The target is a YhcH/YjgK/YiaL family protein from Bacillales, although the chain shown may be only one domain of it.

Target sequence: MIISDVKHFEQERHLWPAAVARGIDYILNRNLGDAELGRYDLEGDNGHLMYANVQESVTRPREEQIPESHRVYTDIQFLVSGEERLCFYRLNDQSIIVDNKFESHDIAFYESDPDQLETDILLKPGMFAVCFPSDIHRPNCLITESTTNKKIVIKIHKDLLHL

The binder is a 91-residue minibinder with this starting sequence: MEEIIKRVSNAIQIFADENIDSNADYARARRAAIKEVKEGIEELESTGKIPKAKLLRLYRMMAMAINLSLGDKDVLLEQLRKILKEAKALQ

Computed backbone of the complex, before any changes:
């Protein structure tokens, strides 16, 4: 898990994997924050190495969300507008998959255990979180009330990260 | 009960439109379909007649549909049909 923001990005970018830094550069240089909803191919044939989803979502209570992870791609979750509670925990021996779609969709859903301790990230506009395959994350949770959010999810293929 | 069935059926019907020709068209249609499902569950919740556990199951199914379907109409339709089946079972 990496948590950062665009205000400090230029000072800190040398600390991040090069592909993560390029993902943020694509958001800024292509002005994806103002782009229409949809997919944007960034690197590789049809974006298979890196692509962006510009999306809108409505936040809801944590208990209505389901923990998920990816196996092939790493997420950059960049908040454009609104606010989001991103909950996560690190993959461990107690993690139970309840719906495995890794092969077809690069996603698995995990048991929502109320006793699983999670770390909460409070995302504001211009902040981003990097979710590795080992970060089991629960997106789209509200902070205090439901908001309609615009966000950009960059998908970075594991080959660009040597995972 | 009948309102959520109508709402989820309307969400599925959006994709009977033959003009889903781009990623932007799909993103717009998907947003509309998810909104129908959300409003259907909220209307059901507002009746005060449905157990919290069953409402939570519907909301979690909607969350899964959202997260699975970011570029795949067939996956979205599959998930909407599962939600429709669950809604009918509440009768």
């Amino acid at each position: 898990m990496i948590i950062s923001d665009v205000k400090h990005f230029e000072q800190e970018r040398h600390l991040w994997p090069a592909a993560v830094a390029r993902g943020i550069d694509y958001i800024l240089n292509r002005n994806l924050g103002d782009a229409e909803l949809g997919r944007y191919d960034l690197e590789g044939d049809n974006g298979h190495l890196m692509y962006a989803n510009v999306q809108e979502s409505v936040t809801r209570p944590r208990e209505e969300q389901i923990p998920e992870s990816h196996r092939v791609y790493t997420d950059i979750q960049f908040l454009v507008s609104g606010e989001e509670r991103l909950c996560f925990y690190r993959l461990n021996d107690q993690s139970i998959i309840v719906d495995n779609k890794f092969e077809s969709h690069d996603i698995a859903f995990y048991e929502s255990d109320p006793d699983q301790l999670e770390t909460d990230i409070l995302l504001k506009p211009g902040m981003f979180a990097v979710c590795f395959p080992s970060d089991i994350h629960r997106p789209n949770c509200l902070i205090t009330e439901s908001t309609t959010n615009k966000k950009i999810v960059i998908k970075i293929h594991k080959d660009l990260l040597h995972l | 009960m009948e309102e959520i069935i109508k709402r989820v059926s309307n969400a599925i019907q959006i994709f009977a439109d033959e003009n889903i020709d781009s990623n932007a068209d799909y993103a717009r249609a998907r947003r509309a379909a998810i909104k129908e499902v959300k409003e259907g569950i909220e209307e059901l919740e507002s009746t005060g007649k449905i157990p919290k556990a069953k409402l939570l199951r519907l909301y979690r199914m909607m969350a899964m549909a959202i997260n699975l379907s970011l570029g795949d109409k067939d996956v979205l339709l599959e998930q909407l049909r599962k939600i429709l089946k669950e809604a009918k079972a509440l009768q």

The target's site combines strand residues such as Y40, N53 and F109, helical residues E63, E64 and H105, and loop residues including L37, R60, I66 and E68. The binder meets it chiefly through helices 2 and 3. All structures and binding outcomes here come from computation, and none from measurement. Each variant is compared with the template, the best design up to that point.

## E42D/M64V/L70P

For E42D/M64V/L70P, predicted binding moves sharply downward, and no reliable complex emerges. In the template, binder E42 forms a salt bridge with target R60, M64 lies against target I66, D99 and F109, and loop residue L70 meets target Q55. Aspartate and valine shorten the reach, while proline constrains the backbone. Any of these could be responsible.

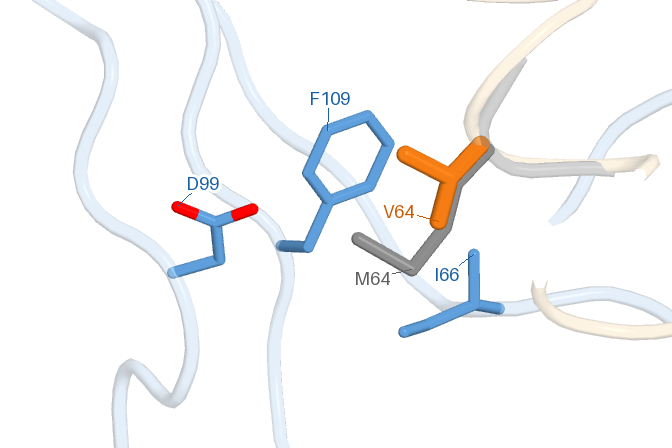
M64V beside target I66, D99 and F109, with the old side chain gray, the new one orange and target residues blue. Here and below, any dashes link polar atoms that lie close in one sampled model; the discussion ignores those that don't recur across predictions.

## Y59W/A63H

Y59W/A63H appears to impair predicted binding severely, leaving the binder's placement uncertain. On helix 3, the template's Y59 hydrogen-bonds to target R60 and leans on target E64, while A63 sits against target Q65. Both replacements are larger, so crowding is plausible, but their effects cannot be separated.

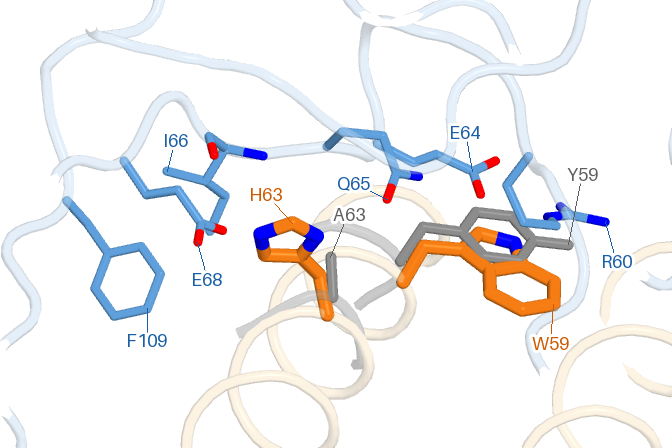
A63H and Y59W near target R60, E64 and Q65.

## N67Q

The modelled interface after N67Q is much more stable, and this variant becomes the template. On helix 3, asparagine already hydrogen-bonds to target E68 and contacts target F109. Glutamine keeps these interactions and adds a hydrogen bond to target N140. Its extra methylene probably lets the amide span the two polar partners.

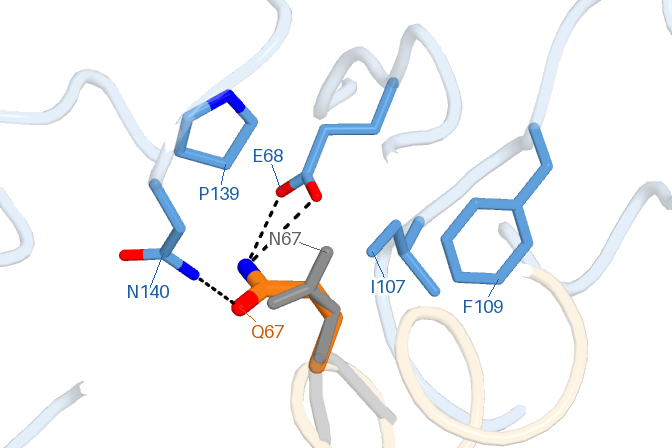
N67Q among target E68, F109 and N140.

## A24M

The A24M variant's predicted affinity is roughly maintained, so the template stands. Alanine on helix 2 only grazes target E36 and L37, whereas methionine rests against target E36 and Y40. There is room for a longer side chain, but this added nonpolar contact brings no evident benefit.

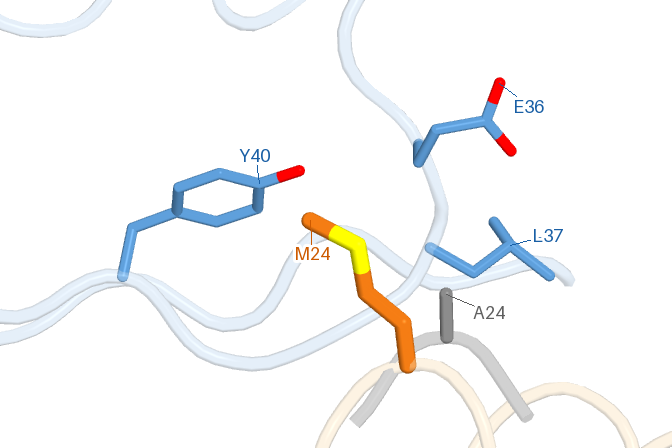
A24M near target E36, L37 and Y40.

## A63P/L70K

For the A63P/L70K variant, computed binding deteriorates greatly, with no dependable binding arrangement. Proline replaces the alanine facing target Q65 and, lacking a backbone amide hydrogen, may distort helix 3. Lysine puts a charge where leucine met target Q55. Neither mutation is tested alone.

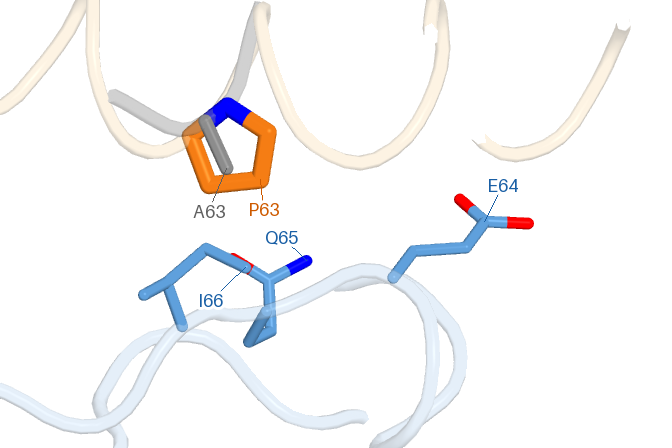
A63P, laid onto the template's pose, near target E64, Q65 and I66.

## R31K/I66K/Q67N

The R31K/I66K/Q67N interaction is predicted to lose much of the template's strength, and its geometry is unresolved. In the template, binder R31 contacts target L37 and pairs with target E56, while binder I66 skims target N140. Q67N reverses the earlier gain, presumably giving up the hydrogen bond to N140. The starting design nevertheless docks with asparagine, so the lysines probably contribute too.

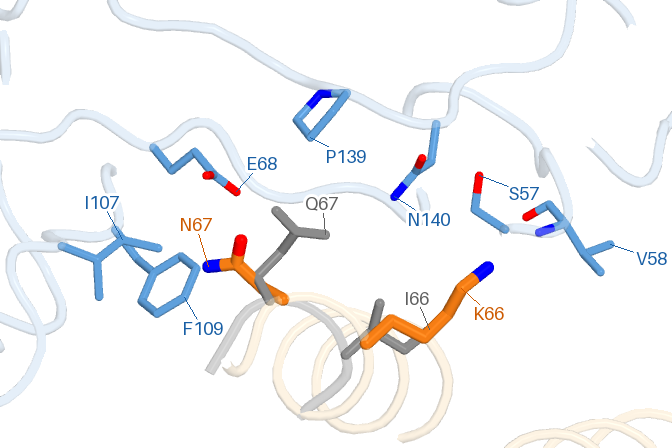
Q67N and I66K, laid onto the template's pose, near target E68, F109 and N140.

## N23E

Predicted binding shows no clear shift with N23E, which is not retained. Asparagine on helix 2 has only glancing contact with target L37, G38 and R39. Glutamate lies along R39 and hydrogen-bonds to its backbone, but binder R28 loses a salt bridge to target E36. The gain and loss may cancel.

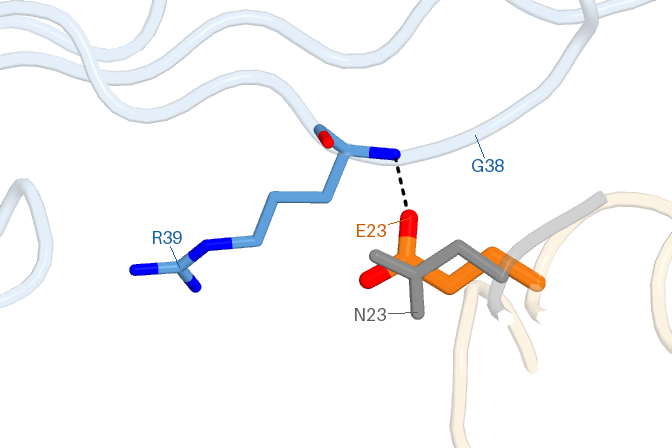
N23E beside target G38 and R39.

## A24L/K38W/Q67T

A24L/K38W/Q67T appears to weaken binding in the model and is set aside. Leucine 24 only brushes target E36. Tryptophan 38 covers target V58 and R60, where lysine made little contact. Threonine 67 still meets target F109 but lacks the hydrogen bonds to E68 and N140, a likely cost of its shortness. Binder Y59 also parts from target R60, and binder R28 from target E36, so the blame may be shared.

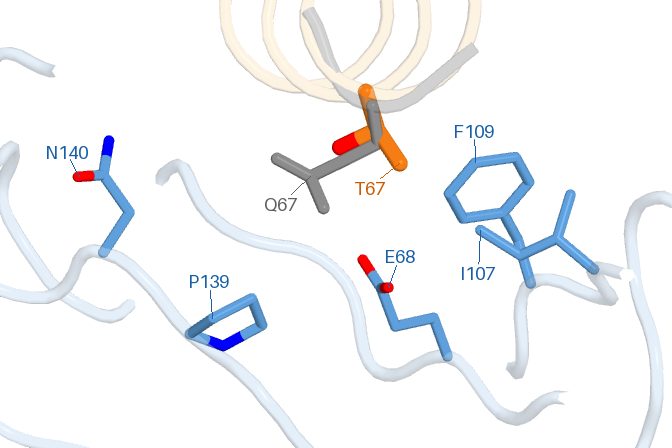
Q67T among target E68, F109 and N140.

## R31A/L56I/I66V

The computed interface after R31A/L56I/I66V is about as stable as before, and the template is kept. Alanine 31 gives up contact with target L37 and the salt bridge to E56. On helix 3, isoleucine 56 holds target E63 but not E64, and valine 66 loses a marginal contact with target N140. These interactions seem to contribute little.

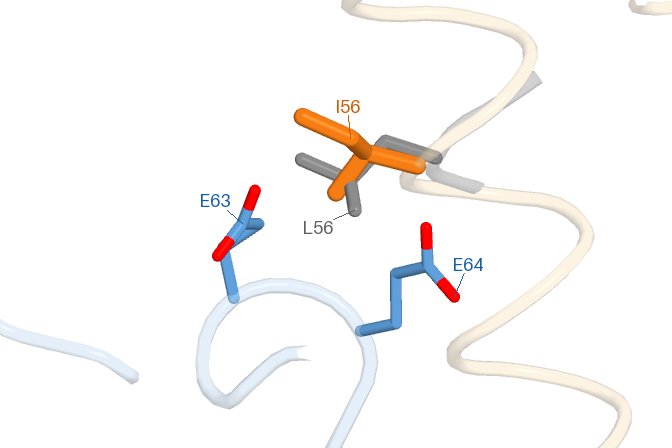
L56I beside target E63 and E64.

## M64R

The M64R variant's predicted affinity falls steeply, and no credible complex forms. Methionine on helix 3 fits against target I66, D99 and F109. Arginine might seem a suitable partner for D99, but its bulky charged tip would also adjoin the hydrophobic I66 and F109. This single mutation suggests that the position needs nonpolar packing.

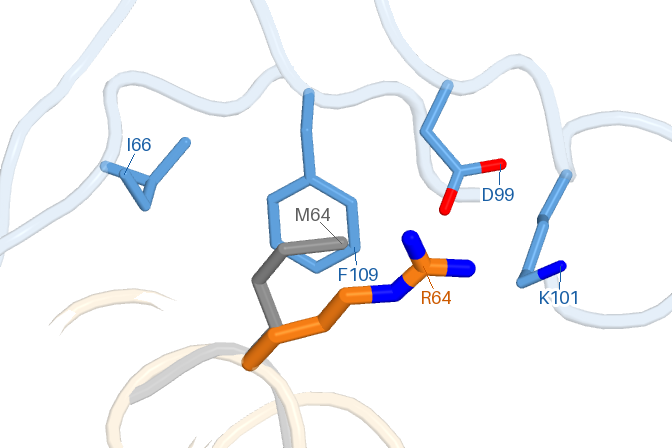
M64R, laid onto the template's pose, near target I66, D99, K101 and F109.

## R31Y

With R31Y, predicted binding persists essentially unchanged, and the mutation is not adopted. Tyrosine trades the arginine's contact with target L37 and salt bridge to E56 for contact with target V58. Together with the alanine variant, this implies that helix 2 does not depend on that charge pair.

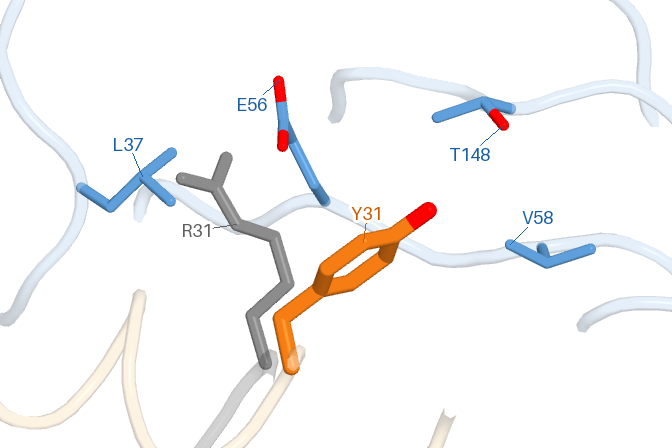
R31Y near target L37, E56 and V58.

## A27L/Y59Q/R60Y

The A27L/Y59Q/R60Y interaction is predicted to be far weaker than the template's, with no trustworthy pose. Leucine adds bulk where binder A27 meets target L37, and glutamine removes the ring beside target R60 and E64. Tyrosine replaces binder R60, which hydrogen-bonds to the target's E63 backbone and lies across its E64 and I66. Losing a positive charge on this acidic patch is one possible cause.

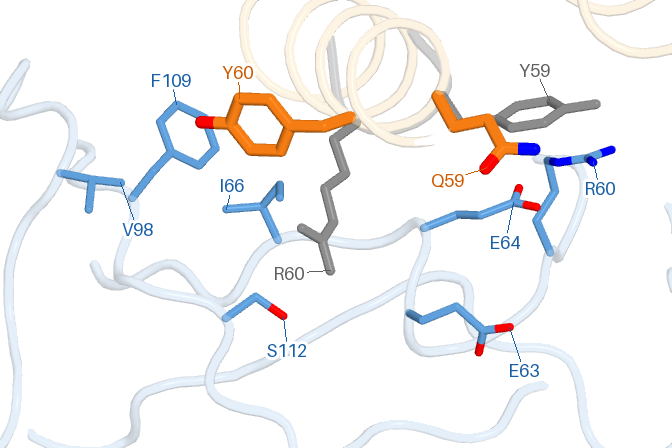
R60Y and Y59Q, laid onto the template's pose, near target R60, E63, E64 and I66.

## K38L/G71N

For K38L/G71N, the direction of predicted binding is upward, making it the new template. Leucine 38 settles against target R60, which lysine hardly reached, and removes a potentially repelling charge. In the loop, glycine 71 had no lasting contact, but asparagine hydrogen-bonds to target N53, and binder L70 now meets N53 too. Either mutation may explain the gain, which comes despite losing the links from binder R28, L56 and Y59 to target E36, E64 and R60, respectively.

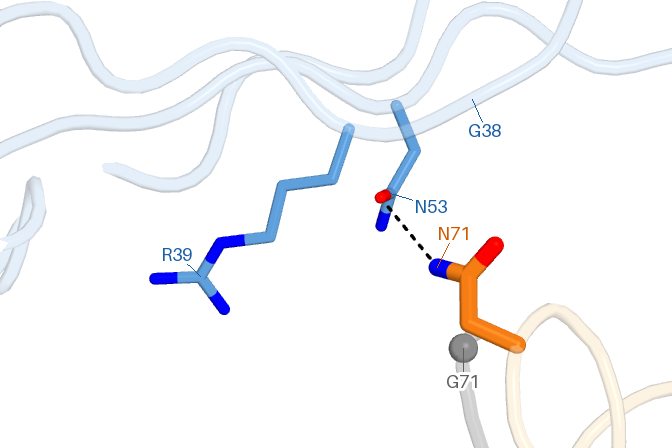
G71N near target G38, R39 and N53.

## L70V

L70V appears to have little effect on predicted binding, and leucine stays. Both side chains contact target N53 and Q55, suggesting that a smaller branched hydrophobic residue suffices in this loop.

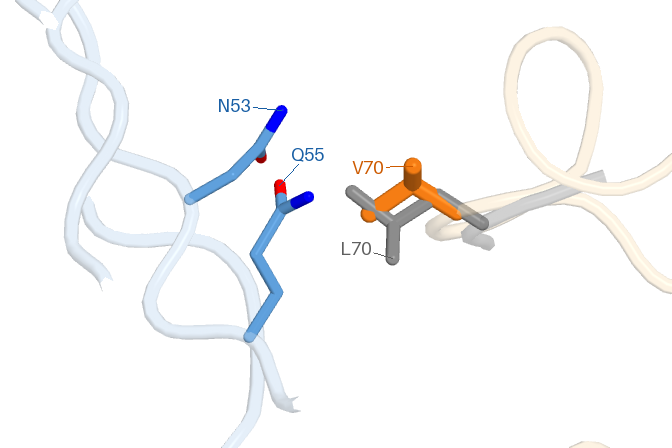
L70V beside target N53 and Q55.

## I4V/A24H/Y59S

The modelled interface after I4V/A24H/Y59S is more stable, and all three mutations enter the template. Position 4, on helix 1, stays clear of the target, and serine 59 keeps tyrosine's contact with target E64. Where alanine had no persistent contact, histidine 24 lies against target E36 and Y40 and hydrogen-bonds to the L37 backbone. Binder N23 gains a hydrogen bond to the target's R39 backbone and binder R31 regains target L37, while binder L70 leaves target N53 and binder K82 moves away from the like-charged target K101. Histidine offers a hydrogen bond that methionine did not, making it a plausible, though unisolated, contributor.

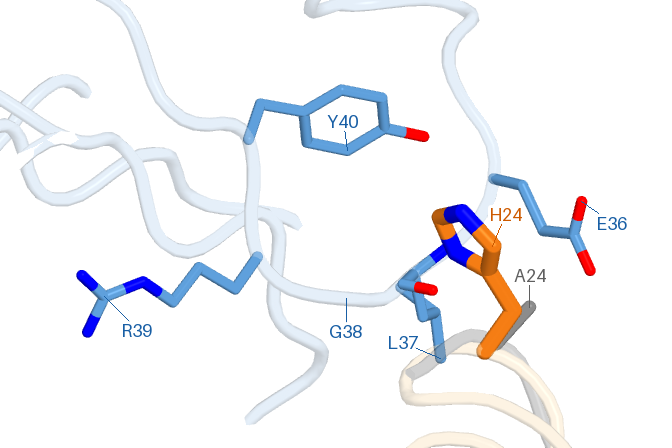
A24H, with the old binder laid onto the new pose, near target E36, L37 and Y40.

## E45D/L68I

The E45D/L68I variant's predicted affinity holds about level, leaving the template unchanged. On helix 2, the shorter aspartate loses both a salt bridge to target R60 and an unfavorable approach to target E64. On helix 3, isoleucine keeps leucine's contacts with target K101, H105 and F109 and adds I107. Binder L38 parts from target R60, and binder D72 loses its hydrogen bond to target H105. These changes may offset one another.

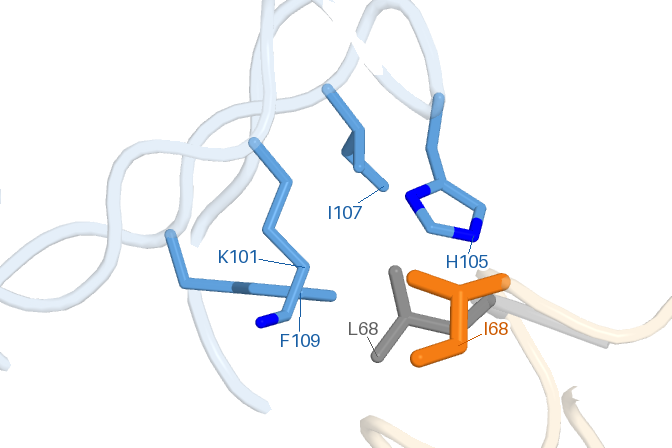
L68I among target K101, H105, I107 and F109.

## N23Q/E45S/R60E

For N23Q/E45S/R60E, computed binding worsens markedly, and the variant is discarded. Glutamine 23 preserves the hydrogen bond to the target's R39 backbone, while serine 45 loses contact much as aspartate did. Glutamate 60 forfeits the hydrogen bond to the target's E63 backbone and the contact with I66, only grazing E63, E64 and S112. Binder H24, L38 and D72 also lose target Y40, R60 and H105, respectively. Charge reversal beside the target's glutamates is the likeliest cause, though it is not tested alone.

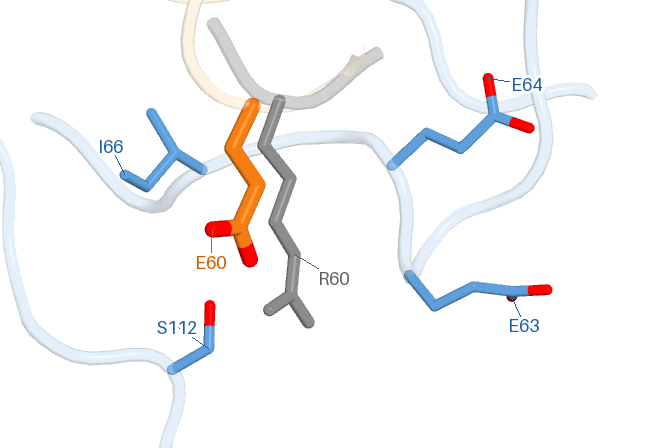
R60E near target E63, E64, I66 and S112.

## The resulting design

The best design carries I4V/A24H/K38L/Y59S/N67Q/G71N. It is predicted to bind far better than the starting design, through a confidently modelled interface.

Final sequence: MEEVIKRVSNAIQIFADENIDSNHDYARARRAAIKEVLEGIEELESTGKIPKAKLLRLSRMMAMAIQLSLNDKDVLLEQLRKILKEAKALQ

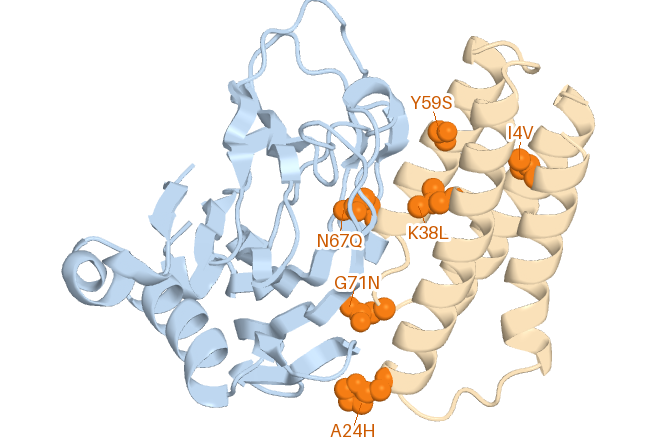
The final complex, with the target pale blue, the binder pale orange and side chains that differ from the start as orange spheres.

The predictions favor an interface carried by binder helix 3. Single mutations give the firmest support to glutamine at 67, reaching target E68 and N140, and to methionine over arginine at 64, against target I66 and F109. Combined mutations suggest keeping arginine at 60, by target E63 and E64, alanine at 63, and a branched hydrophobic residue at 68. Around this core, the favored variants place histidine at 24 by the target's L37 backbone, leucine at 38 against target R60, and asparagine at 71 by target N53.

Binder positions 23, 31 and 45 look more permissive, 59 accepts serine, and 70 takes leucine or valine. The predictions argue against arginine at 64 and, less directly, against shortening 67, removing the positive charge at 60, or placing bulk or proline at 63.